# Fitting a helical minibinder to a glutathione transferase

A tryptophan on a helix near the N terminus is the landmark of this site, which mixes nonpolar side chains with several glutamates. The target is a glutathione transferase from a jawed vertebrate, possibly a single domain of it, and the binder is a three-helix protein of 71 residues. Every structure here is predicted, and every binding outcome is inferred from those models without any measurement.

Target sequence: MANNMTLLWCTFSVPCWRVMIALEEKMLQGYNQTLLDFDKEEHKSTIVMDLNPRAQLPTFKHGDCIVNESYGACMYLENQFRSQGTQMIPEGLAEQALMYQRMFEGQTFYEKLSDVVYYEYYVPQGERHNSAIKRNKDNLAIEIKLWEGYFQKMEAHHFGMRCSSSRCPHTFSYVV

Starting binder: MDPPEWLEKLRRYRKAKNRSDDEYKAELSRIAQKMIDYLERDDSDDDDSDELVELIFELPQVIAAYFLSRR

The two are predicted to dock like this:
């Protein structure tokens, strides 16, 4: 069912989860999976670098199509396999605009989360500062409060509304 | 977690349809508040980062369970 499809991924990776959830929602199974060890820097190996010059996971390929941004891969999977599985893109234009907004906001959230979680991986010891750590933590806390507000309003906004109810899943709902 | 384990967990959330919208939103608020509490504390243990990471992975699971349970 998932012919000529390859996913390079690692554990404990939110962007990798985005693509795997999309694959599950489109009922795509049997794709080639290569689990890489981030702690051993296997994301910098030639297997990854030949497909993704940023040396980042996930790295997704379907035939000749390489899509290394996780949200882009999700959009590709929806469009390429539109007739099967769960529809992830809403039909209404206003709902689509909100979906794109949440996807970009989801990338913003992930970057702020990464600034906190991966600080010592990315920031050399001689460049580390407690004031930067504090700022990064504060920025992430603000971001989480915004997202909590988004989720708390979903039922109230969908109850009695014409667009998707809280029962109509959107692609942005799977990724934070 | 290997691919089979997280997929089976997601599939179990898909089948767990006995939670109301209020219960899911309360769980999301619980997770979010715990994350905020860790982020705003000064002089936290260095081990607080491991608990924060666990919350980070729990959050998407609850979100996925909410939307999948409504299908």

Each mutant is built on and compared with the template, meaning the best design so far.

## Helix 3 and the surface around the tryptophan

The first replacement is L68F, at a leucine that only grazes target Glu25. It is predicted to be harmless but no help, so the template stays. The phenylalanine lies against target Ile21, Glu24 and Glu25, but the binder also shifts, which may offset the added contact.

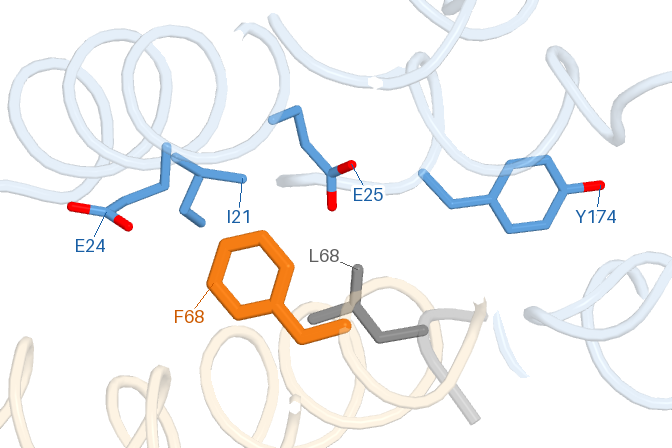
L68F near target Ile21, Glu24 and Glu25, with the old side chain gray, the new one orange and target residues blue. In every panel, a dashed line is a polar contact in that particular model; some don't hold up in repeat predictions, and the text doesn't count them.

P60M replaces a helix 3 proline resting on target Trp17. Predicted binding is stronger, and this mutant becomes the template. The methionine reaches target Val14 and Val176 as well as Trp17, while the helix gains contacts with target Phe12, Leu113 and Val117. A flexible nonpolar chain probably fills this space better, and removing proline may also steady the helix.

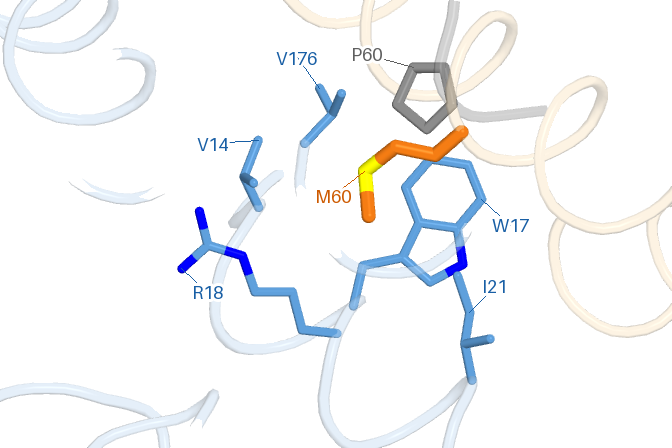
P60M among target Val14, Trp17 and Val176.

## Along helix 2

K25I replaces a lysine lying against target Gln152 and Glu155. The modelled interface deteriorates, so lysine stays. Isoleucine touches only Glu155, and binder Ser29 loses a hydrogen bond to target Glu148. A long, positive side chain likely suits this polar, acidic edge better than a branched hydrocarbon.

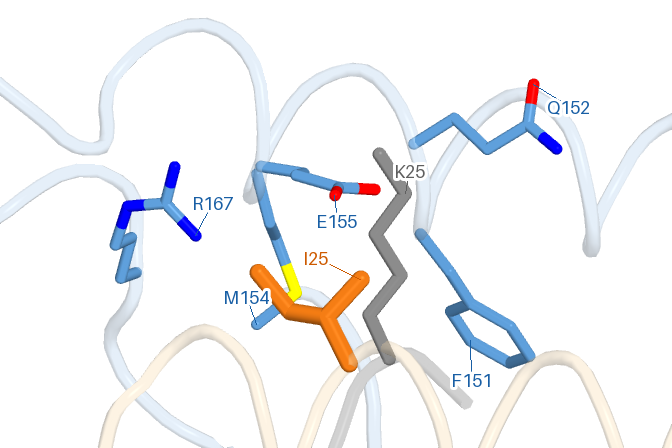
K25I beside target Gln152 and Glu155.

The next mutant pairs D21E, at an aspartate against the similarly charged target Glu155, with L39M, at a leucine touching target Lys137, Leu140 and Ala141. It comes out behind in the prediction and is dropped. Methionine keeps the same partners, glutamate preserves the likely repulsion, and the salt bridge from binder Glu40 to target Lys145 disappears. Either replacement could be responsible.

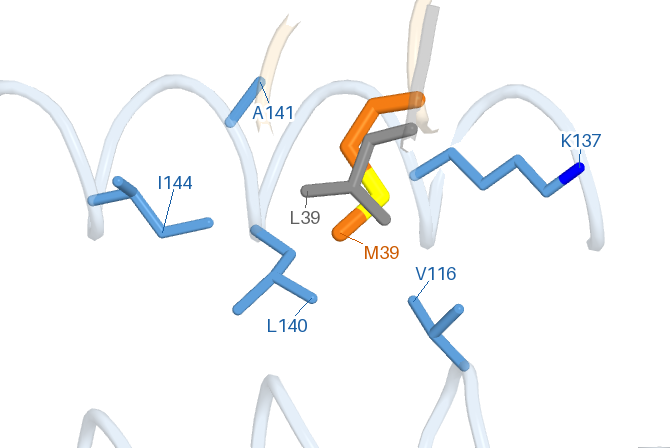
L39M against target Lys137, Leu140 and Ala141.

## Around target Phe151, Glu24 and Leu113

R11K changes an arginine that forms a salt bridge with target Glu24, and L59F changes a leucine on target Phe151. The pair is predicted to be tolerated, with no gain, and is not kept. The lysine finds no lasting partner and the new ring only skims Phe151. Binder Tyr13 may compensate by hydrogen bonding to target Glu25.

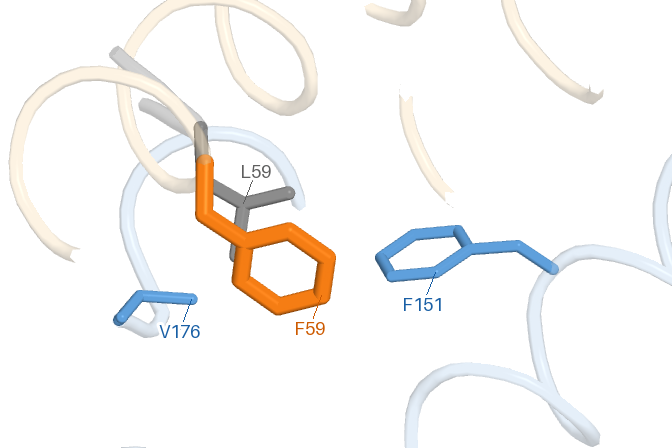
L59F near target Phe151 and Val176.

L28Y alters another leucine on target Phe151, alongside R70L at an arginine with no stable contact. Predicted binding is about level, leaving the template unchanged. The tyrosine hydrogen bonds to the target backbone at Ile144 and Glu148, and the new leucine meets target His158. However, the binder moves and its Arg11 and Glu40 lose their salt bridges, so gains and losses plausibly cancel.

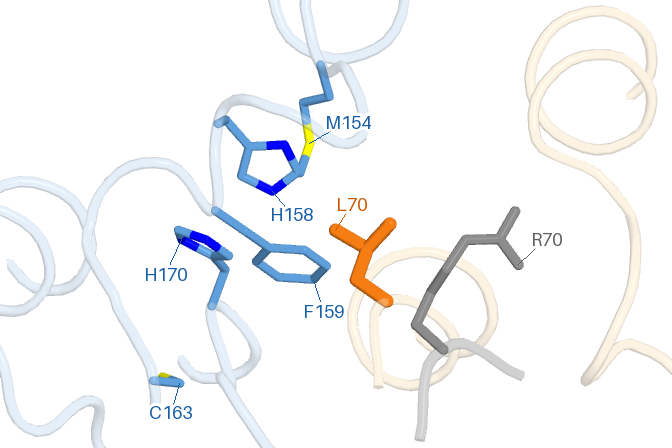
R70L near target Met154, His158 and Phe159.

L7Y and L52F replace leucines touching target Glu24 and Leu113, respectively. The modelled interface is about as good as before, and neither is carried forward. In a shifted pose, the tyrosine has no consistent partner, while the phenylalanine meets target Val117 and Leu140. The larger rings seem merely to trade one set of contacts for another.

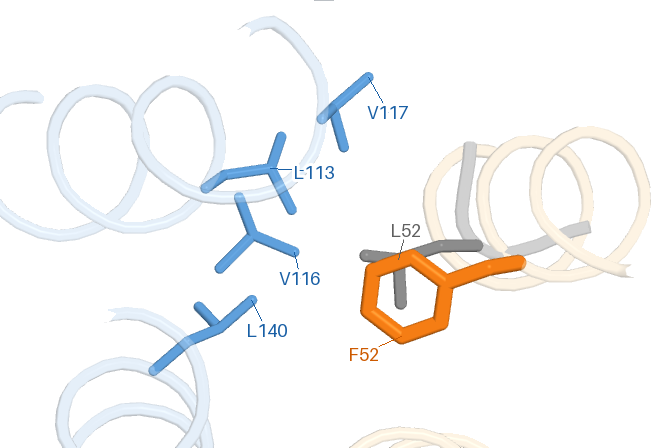
L52F among target Leu113, Val117 and Leu140.

## Helix 1 against the tryptophan's helix

W6F changes a tryptophan on target Trp17 and Met20, while L10Y changes a leucine on target Ile21. Together they are predicted to be advantageous, and both enter the template. The phenylalanine keeps the old partners and adds Ile21. The tyrosine spans target Ile21, Glu24 and Glu25, hydrogen bonding to the last. A ring tipped with a hydroxyl plausibly suits this border between nonpolar and acidic surface, though neither replacement is tested alone.

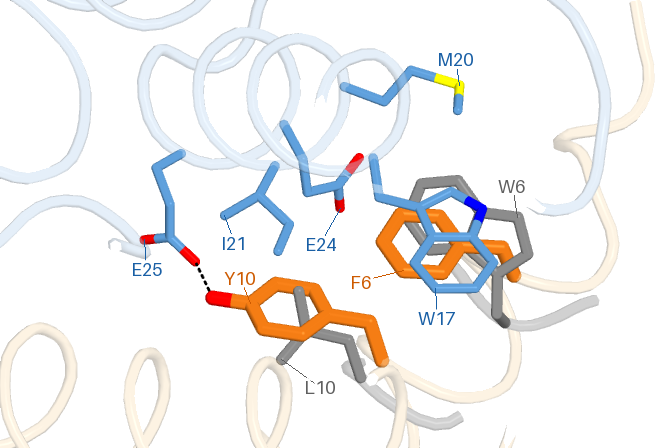
W6F and L10Y along target Trp17, Met20, Ile21, Glu24 and Glu25.

F6L then replaces that phenylalanine on target Trp17, Met20 and Ile21, together with R70I at an arginine now touching target Cys168. The prediction hardly moves, and the template stands. Leucine retains only Trp17, and isoleucine makes no persistent contact, suggesting that the lost contacts contribute little.

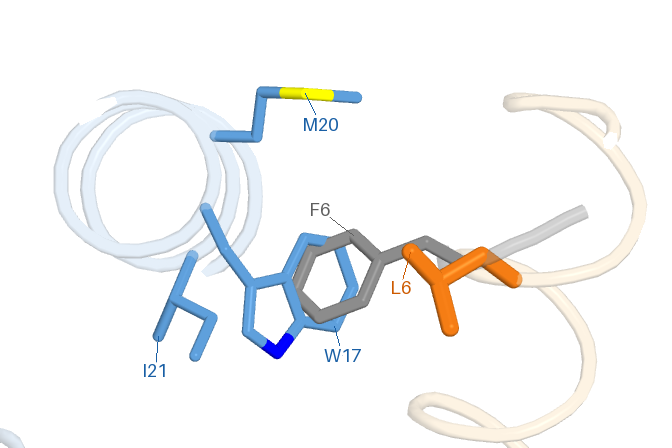
F6L beside target Trp17, Met20 and Ile21.

## Helix 3 between target Phe151 and Met88

L59Y replaces the leucine on target Phe151, and L68F returns at a leucine now touching target Glu25, Thr86 and Met88. The modelled interface improves, making this mutant the template. The tyrosine keeps Phe151 and hydrogen bonds to target Glu148, while the phenylalanine adds target Tyr174 to the leucine's partners.

Earlier mutants containing L59F or L68F gave no gain, which makes the hydroxyl an attractive explanation. Those were built on different templates, however, so the credit stays with the pair.

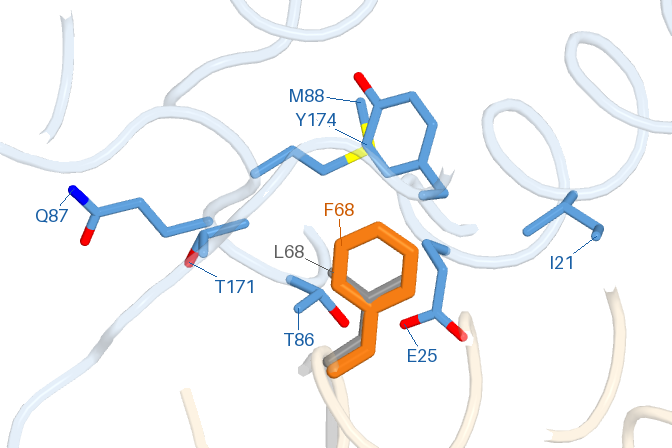
L68F among target Glu25, Thr86, Met88 and Tyr174.

## Near the helix ends

P3R changes a helix 1 proline on target Trp9 and Trp17, and D50E lengthens a helix 3 aspartate with no regular partner. They are predicted to be harmless but bring no advantage, so neither stays. Arginine adds target Met20 and Gln33 and a hydrogen bond to target Tyr31, while the glutamate remains unengaged. These contacts do not explain the lack of benefit.

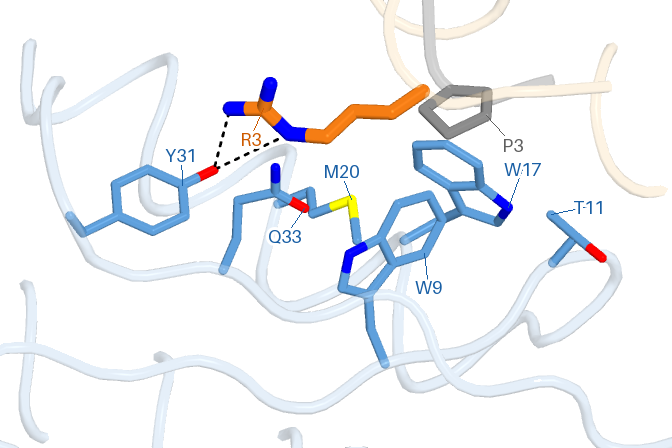
P3R near target Trp9, Trp17, Tyr31 and Gln33.

D50E, at the same free aspartate, is next combined with F67I, at a ring touching target Phe151 and Phe172. This mutant comes out even in the prediction and is set aside. The glutamate brushes target Phe12, and isoleucine loses the ring's contacts, so that packing appears dispensable here.

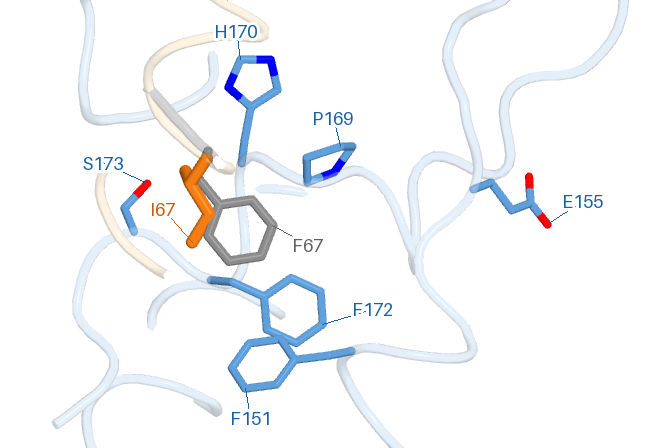
F67I near target Phe151 and Phe172.

## The nonpolar faces of helices 2 and 3

L39Q replaces the leucine on target Lys137, Leu140 and Ala141, while M60Y replaces the methionine on target Val14 and Trp17. Predicted binding is far weaker, and the template keeps both old residues. Glutamine loses Ala141, and the neighbouring binder Glu40 loses its salt bridge. Tyrosine adds target Phe109 and Val176, but binder Ile56 loses Phe109. A polar amide on a nonpolar patch, a rigid ring crowding the interface, or both could account for the drop.

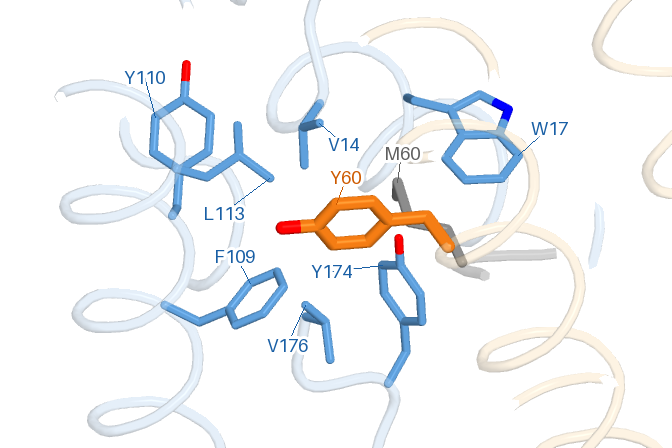
M60Y among target Val14, Trp17, Phe109 and Val176.

## Beside target Trp9, Glu148 and Phe12

P3R, again at the proline on target Trp9 and Trp17, is paired with S29A, at a helix 2 serine with a backbone hydrogen bond to target Glu148. The pair is predicted to be tolerated without improving on the template, which stays. Arginine makes the same contacts as before. Alanine preserves the backbone bond, suggesting that the serine hydroxyl is unnecessary here.

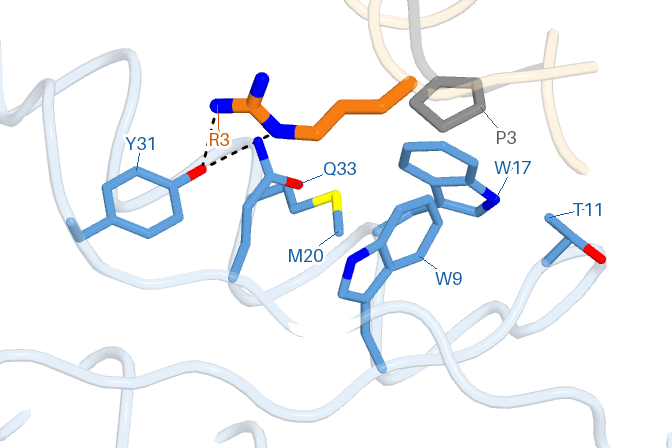
P3R with target Trp9, Trp17, Met20 and Tyr31.

D50E is also tried alone, at the aspartate that lacks a steady partner. Predicted binding is essentially unchanged, and the replacement is not adopted. The longer chain just reaches target Phe12, probably too lightly to matter.

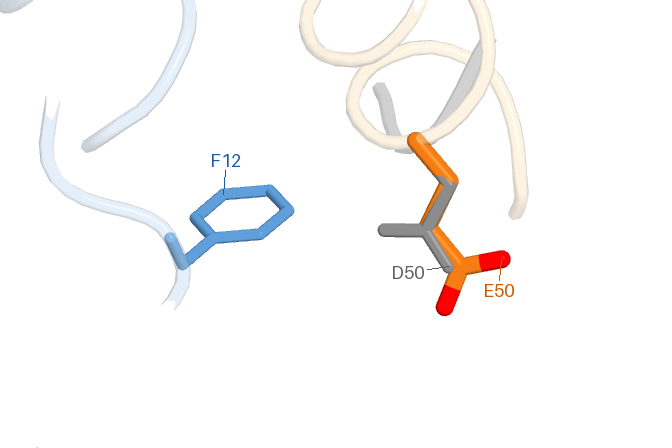
D50E beside target Phe12.

## The whole interface

The best design carries W6F, L10Y, L59Y, P60M and L68F. Its predicted binding is far stronger than that of the starting binder, and its interface is modelled with confidence.

Final binder: MDPPEFLEKYRRYRKAKNRSDDEYKAELSRIAQKMIDYLERDDSDDDDSDELVELIFEYMQVIAAYFFSRR

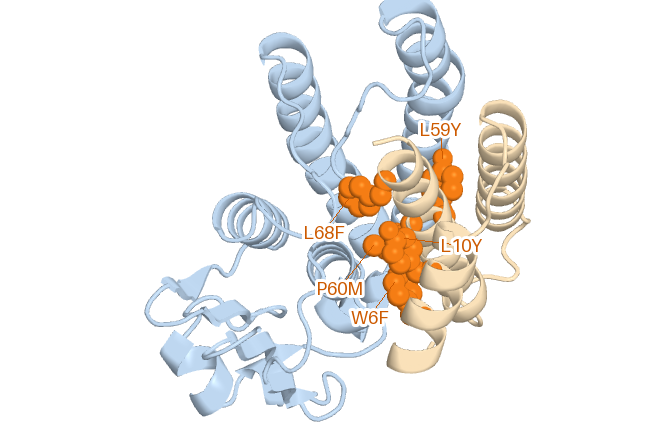
The final complex, with the target pale blue, the binder pale orange and side chains that differ from the start as orange spheres.

The predictions favor a nonpolar centre, with a flexible methionine at binder position 60 against target Val14 and Trp17. Around it, they favor tyrosines at binder positions 10 and 59, each resting on a hydrophobic target residue (Ile21 or Phe151) while hydrogen bonding to a target glutamate (Glu25 or Glu148). These arrive together with phenylalanines at binder positions 6 and 68, so the individual shares are uncertain. On helix 2, the preferred residues are Lys25, by the target's polar edge, and Leu39, on target Leu140 and Ala141.

The models argue against isoleucine at binder position 25. They also suggest caution with methionine or glutamine at 39, glutamate at 21 and tyrosine at 60, although each is seen only in a double mutant. Binder positions 3, 29, 50, 67 and 70 accept the replacements tried without predicted benefit. Extra contacts alone are a poor guide here, especially when a larger side chain comes with a shifted pose and the loss of existing interactions.